Client: The target is a PD(D/E)XK endonuclease domain-containing protein from Nitrososphaerota: MSLEITNSLKGALGELYYKEGCDQKGWAYLSVENINNGSEDGVFTFKKGFHRIRVRIPKDLHSELELVSHPTNESQENPSFVFDFLACKVGTKEHYDKIIENPQLCWAEIKTGKGDFSQNQIDILSLIKLPLAIFHIEDVLVPPQEIDIAWDIKSGKEWLEEFEDSSES

The starting binder is a nanobody: EVQLVESGGGLVQPGRSLTLSCAASGSMQKDAPIGWYRQAPGKQRELVAAIFQSMSLYADSVKGRFTISRDNAKNSIYLQMNSLRPEDTALYYCARILNGKNWIRYWGQGTQVTVSS

Structure prediction before any mutation:
Amino acid sequence: MSLEITNSLKGALGELYYKEGCDQKGWAYLSVENINNGSEDGVFTFKKGFHRIRVRIPKDLHSELELVSHPTNESQENPSFVFDFLACKVGTKEHYDKIIENPQLCWAEIKTGKGDFSQNQIDILSLIKLPLAIFHIEDVLVPPQEIDIAWDIKSGKEWLEEFEDSSES
Amino acid sequence: EVQLVESGGGLVQPGRSLTLSCAASGSMQKDAPIGWYRQAPGKQRELVAAIFQSMSLYADSVKGRFTISRDNAKNSIYLQMNSLRPEDTALYYCARILNGKNWIRYWGQGTQVTVSS
Repeated sequence: MSLEITNSLKGALGELYYKEGCDQKGWAYLSVENINNGSEDGVFTFKKGFHRIRVRIPKDLHSELELVSHPTNESQENPSFVFDFLACKVGTKEHYDKIIENPQLCWAEIKTGKGDFSQNQIDILSLIKLPLAIFHIEDVLVPPQEIDIAWDIKSGKEWLEEFEDSSES
Repeated sequence: EVQLVESGGGLVQPGRSLTLSCAASGSMQKDAPIGWYRQAPGKQRELVAAIFQSMSLYADSVKGRFTISRDNAKNSIYLQMNSLRPEDTALYYCARILNGKNWIRYWGQGTQVTVSS
């Protein structure tokens, strides 16, 4: 009854807080679902507000992008992925007509409830070069426009060390 | 459903090489990501190498020493392990990675690699 609606509402709020956090912190975002749809010559289109920002992602990251963007389920209608977004630091000033070279990138995951890493996420964290930012929905009690969004950004190794320590307890 | 069977393990001296094999016994999705895992006594199983399509990724502990490859004609995945060290001693497994939520990861018997002088 109400639990399913509550989880769906938390998902939608999580995305809203994430997008607002990106805007406040000078990050552009690209949904992982769209990574395989958007590349032309290694250039991907990110969003920040109403702007579309072109980013050239180095070739040595393309294997990681393709692995992370591999669906974790067989549904073509509602594919699932290990992380929610790829984020690129773009700042608060606009050079939106220029392709960003040498981008600062990280993966981003919105966590709702008390979820730990899934086995798929643990596997991926052992292999990725880019850091992962975690945004927890339950840490936010105010409207999105009024919050100071803080992300936990750590390397895959740092996340795994934290996970291993907690599971030993 | 695909079943993966490991082979090629053995006892080797430090600094030597060994090739592990992972044979699929059923129909396997061509681009399914496959990983090699290892588990040393008293430790958790860890992913050390992954292959998907023609691309590969490695854990830092084995990068530069291990190479994963795929032979589609033989429906097999290989792990070439060079410059072996005692800390590489473990039971090695292959398995599909990035499983869906409804899939239970199935582990084979594994193949033992022991690096000892």

Where do they meet?

Consultant: On two helical stretches of the target, around Leu67 and Asp123, and a loop running from His70 to Glu74. The binder's CDR loops cover this site, while its framework residues Tyr37 and Leu47 rest against target Asp123. Numbering is sequential along each chain and follows no antibody scheme. All structures and binding changes here are computed predictions, not observations.

Client: In the first round, can the Leu98→His + Asn99→Thr variant out-bind the starting design?

Consultant: No, it is predicted to fall short. In the binder's CDR3, Leu98 nestles against target Leu67, His70, Asn120 and Ile124, and both original residues form backbone hydrogen bonds to Asn120. The variant cannot be placed reliably. Polar histidine may suit that partly greasy patch poorly, but either mutation could be responsible.

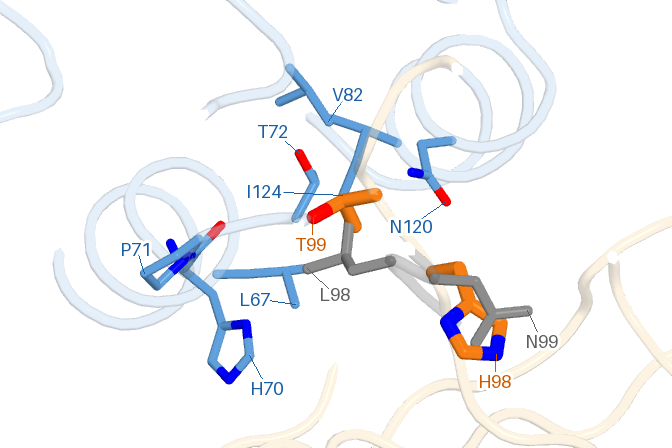
Leu98→His + Asn99→Thr overlaid on the starting pose near target Leu67, His70 and Asn120, with old side chains gray, new ones orange and target residues blue. Each close-up shows one of several predicted models, with close polar atoms joined by dashes; the discussion ignores those that don't recur across predictions.

Client: Is the binder worse after Leu98→Ser + Arg105→His?

Consultant: Yes, it is predicted to bind far worse. CDR3's Arg105 forms a salt bridge with target Asp123, which a shorter, mostly neutral histidine is unlikely to keep. Serine also lacks leucine's hydrophobic bulk. Both explanations are inferences, since the new contacts are uncertain.

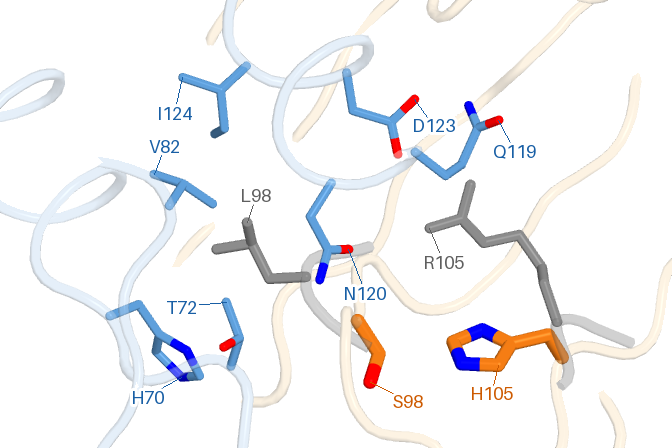
Leu98→Ser + Arg105→His overlaid on the starting pose near target His70, Asp123 and Ile124.

Client: Judge the Phe52→Gly variant: does binding drop?

Consultant: Yes, predicted binding drops sharply. Phe52, in CDR2, lies against target Glu66 and Leu67. No dependable arrangement emerges with glycine, which presumably leaves that surface uncovered and loosens the loop.

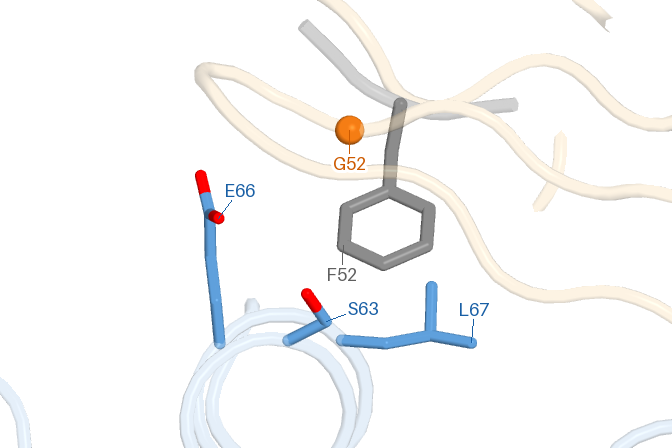
Phe52→Gly beside target Ser63, Glu66 and Leu67.

Client: With Leu98→Asp, would you call the binder stronger or weaker?

Consultant: Weaker, by prediction. The variant's placement is unresolved, but this mutation isolates position 98. Putting a carboxylate beside target Leu67 and Ile124 probably trades hydrophobic contact for the cost of stripping water from a charge.

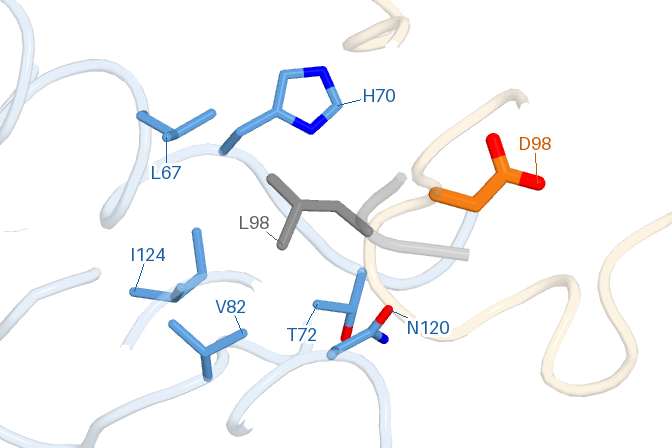
Leu98→Asp overlaid on the starting pose near target Leu67, His70 and Ile124.

Client: What's Pro33→Leu likely to do to binding?

Consultant: Likely diminish it greatly, the predictions say. Pro33, in CDR1, sits against target His70. Where leucine would sit is unclear, but it may crowd that histidine or remove the backbone restraint that proline's ring provides.

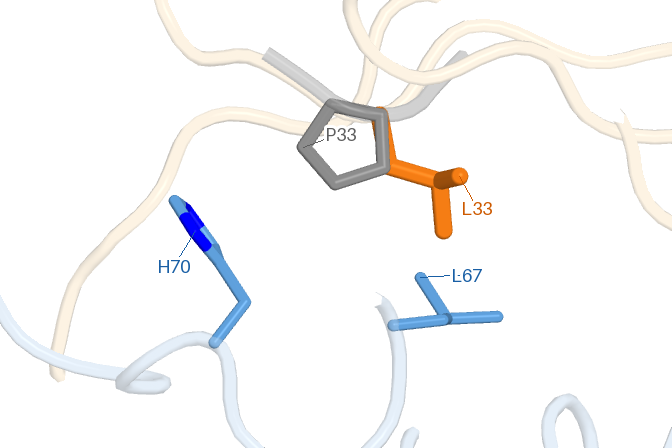
Pro33→Leu beside target Leu67 and His70.

Client: Can the Phe52→Leu variant out-bind the starting design?

Consultant: Yes, it is predicted to, and it becomes the parent sequence for the next round. Leu52 keeps the contact with target Glu66 and meets His70 instead of Leu67, while binder Leu98 gains contact with target Thr72. A smaller, branched hydrophobic side chain may let the surfaces settle together better.

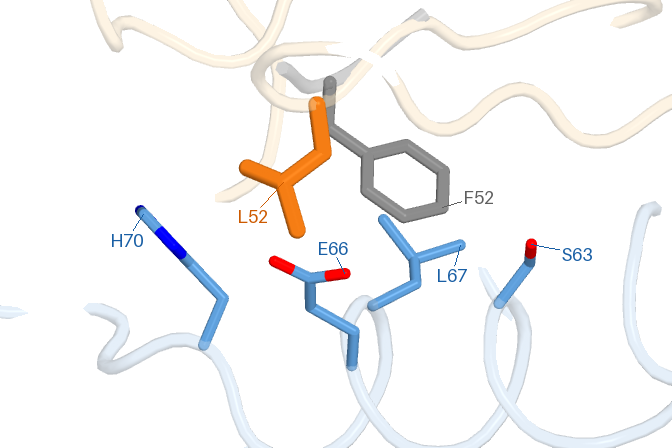
Phe52→Leu beside target Glu66, Leu67 and His70.

Client: Is the binder worse than the parent sequence after Ser56→Val + Asn99→Tyr?

Consultant: Yes, its computed binding is far worse. CDR2's Ser56 only grazes target Ser63, whereas Asn99 has that backbone hydrogen bond to target Asn120. Bulky tyrosine might displace CDR3, but without a trustworthy structure or separate variants, valine remains a suspect too.

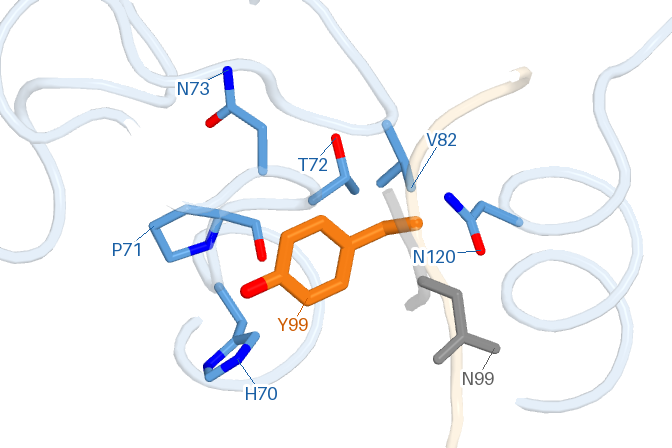
Asn99→Tyr overlaid on the parent's pose near target His70, Thr72 and Asn120.

Client: Judge Met55→Glu + Gly100→Leu: does binding drop?

Consultant: Yes, it drops steeply in the model. CDR2's Met55 leans on target Ser63 and Glu66, and CDR3's Gly100 hydrogen-bonds with target Thr72, backbone to backbone. The new geometry is uncertain. Glutamate could repel Glu66, and leucine could resist a backbone shape that glycine allows.

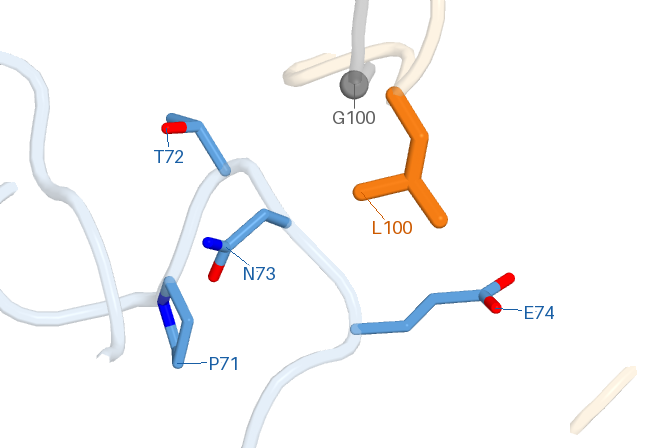
Gly100→Leu beside target Pro71, Thr72, Asn73 and Glu74.

Client: Would Arg96→Trp make a stronger or weaker binder?

Consultant: Much weaker, as modelled. Arg96, in CDR3, merely brushes target Glu74, and the variant has no convincing placement, so the contacts don't explain this. Lost charge attraction or a distorted loop are possibilities.

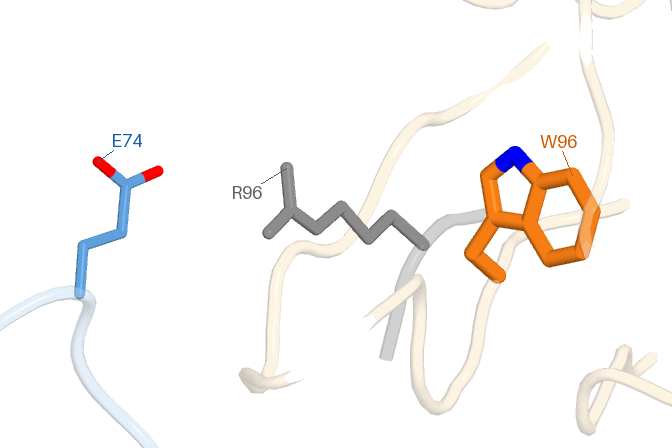
Arg96→Trp beside target Glu74.

Client: What's Pro33→Ala likely to do?

Consultant: It is expected to diminish binding greatly. Whether alanine still reaches target His70 is unknown, but crowding can hardly explain a loss with so small a residue. Since leucine also fares badly, proline's particular shape and rigidity probably matter.

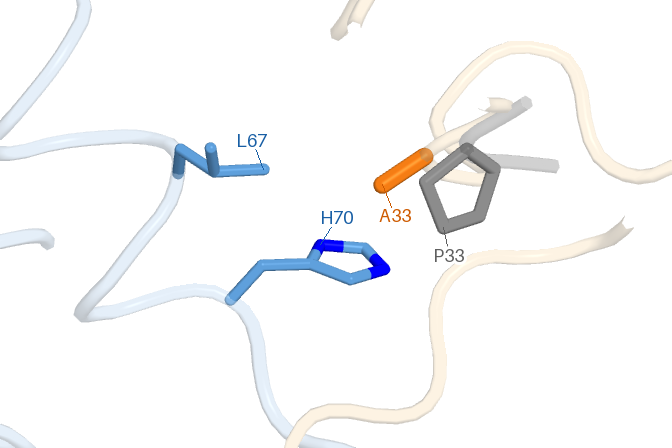
Pro33→Ala beside target Leu67 and His70.

Client: Can Pro33→Ile + Leu52→Arg out-bind the parent sequence?

Consultant: No, it is predicted to fall far short. Both original residues touch target His70, and Leu52 also meets Glu66. Arginine could in principle pair with that glutamate, but no reliable structure supports this. Losing proline may suffice, so arginine's own effect is unknown.

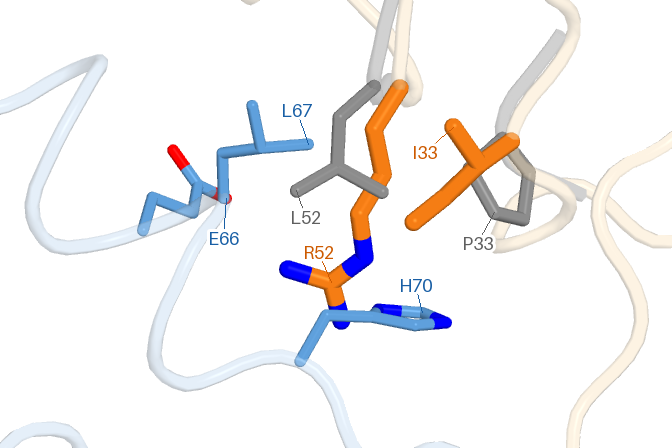
Pro33→Ile + Leu52→Arg overlaid on the parent's pose near target Glu66, Leu67 and His70.

Client: With Leu57→Phe + Tyr58→Gln, is the binder stronger or weaker?

Consultant: Much stronger in the predictions, so both CDR2 mutations join Leu52 in the parent sequence. Like leucine, Phe57 contacts target Ser63, Leu67 and Leu127, and its broad ring may cover those leucines more fully. Its predecessor's contact with target Glu64 disappears, as does a backbone hydrogen bond from binder Leu47 to target Ser126. Position 58 stays peripheral, skimming target Leu127 and now Ser126. This round alone cannot divide the credit.

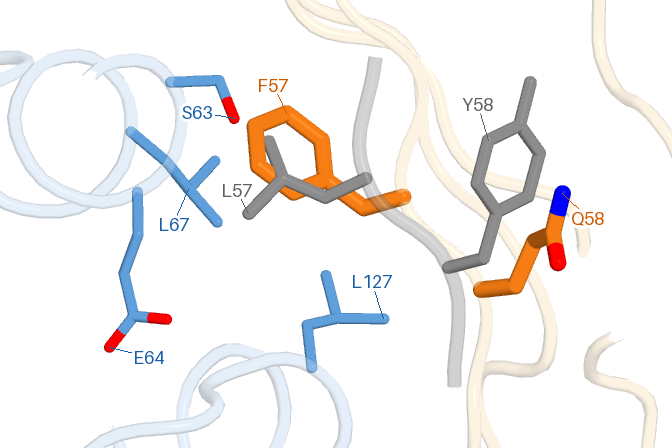
Leu57→Phe + Tyr58→Gln beside target Ser63, Glu64, Leu67 and Leu127.

Client: Is the binder worse after Met55→Arg + Phe57→Ser?

Consultant: Yes, it is computed to bind far worse. Met55 and Phe57 together cover target Ser63, Glu66, Leu67 and Leu127. The replacements' contacts are unresolved, but exchanging both for polar residues plausibly removes much of CDR2's hydrophobic grip.

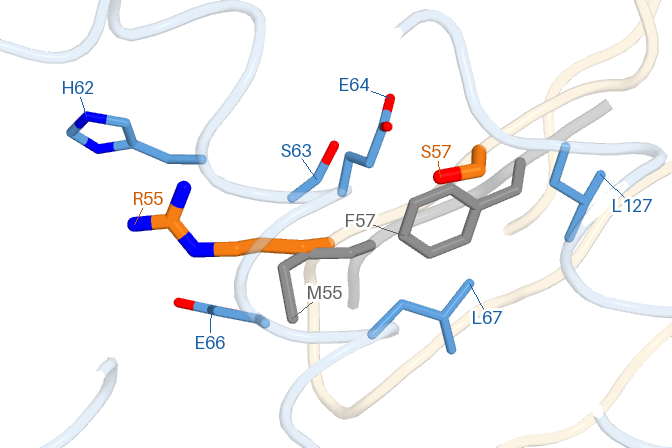
Met55→Arg + Phe57→Ser beside target Ser63, Glu66, Leu67 and Leu127.

Client: Judge Gln58→Tyr: does binding drop?

Consultant: No, predicted binding holds steady, and Gln58 stays. Either residue only skims target Ser126 and Leu127. Because restoring tyrosine preserves the earlier gain, that gain points to Phe57.

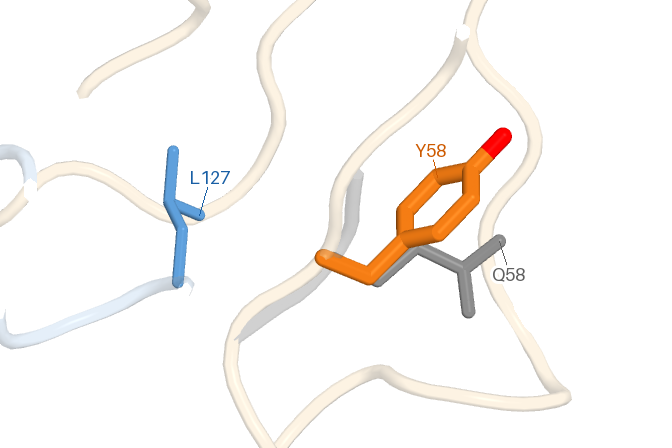
Gln58→Tyr beside target Leu127.

Client: Would Phe57→Leu + Asn102→Thr give a stronger or weaker binder?

Consultant: Far weaker, by prediction. Leu57 touches target Ser63, Glu64 and Leu67 but misses Leu127. In CDR3, Asn102 rests against target Glu74, whereas threonine finds no lasting partner. Binder Leu47 and Ser56 gain backbone hydrogen bonds to target Ser126 and Ser63 respectively, apparently without compensating. Losing the ring is the likelier cause, though threonine may contribute.

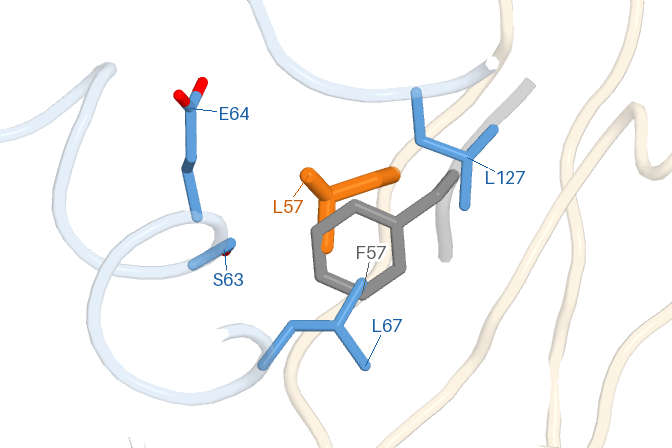
Phe57→Leu beside target Ser63, Glu64, Leu67 and Leu127.

Client: What's Asn102→His likely to do to binding?

Consultant: Likely nothing: predicted binding is about the same, and the parent sequence keeps Asn102. Histidine gives up the contact with target Glu74 and forms no steady replacement. That contact therefore looks dispensable, which supports attributing the previous round's loss mainly to position 57.

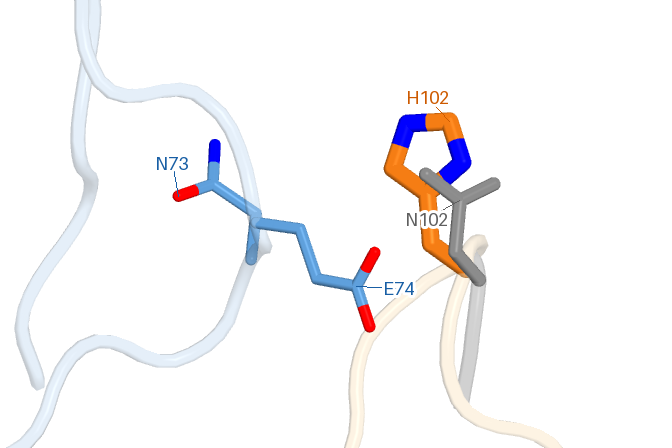
Asn102→His beside target Asn73 and Glu74.

Client: Which design ranks highest overall?

Consultant: The one carrying Phe52→Leu + Leu57→Phe + Tyr58→Gln, predicted to bind far better than the start: EVQLVESGGGLVQPGRSLTLSCAASGSMQKDAPIGWYRQAPGKQRELVAAILQSMSFQADSVKGRFTISRDNAKNSIYLQMNSLRPEDTALYYCARILNGKNWIRYWGQGTQVTVSS

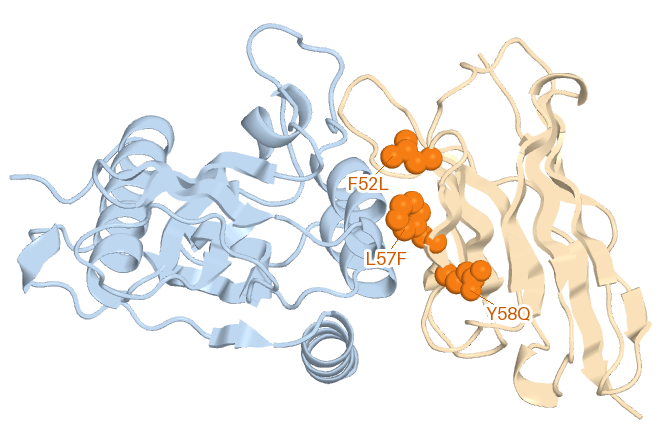
The whole final complex, with the target pale blue, the binder pale orange and side chains that differ from the start as orange spheres.

Client: So what does this target want from a binder?

Consultant: The predictions favor well-fitted hydrophobic side chains: an aromatic ring at binder position 57 over target Leu67 and Leu127, leucine at 52 against Glu66 and His70, proline at 33 beside His70, and leucine at 98 against His70, Thr72 and Ile124.

The favored design also keeps polar anchors. Binder Tyr37 and Arg105 engage target Asp123, while backbone hydrogen bonds link binder Leu98 and Asn99 to target Asn120, and binder Gly100 to target Thr72. Their individual worth is less certain, as is that of binder Met55, because no variant isolates those interactions.

Binder position 58 accepts glutamine or tyrosine, and 102 accepts asparagine or histidine. The predictions argue against replacing Pro33, or putting glycine at 52, aspartate at 98 or tryptophan at 96. Paired mutations also suggest avoiding a smaller residue at 57 and added bulk at 99 or 100.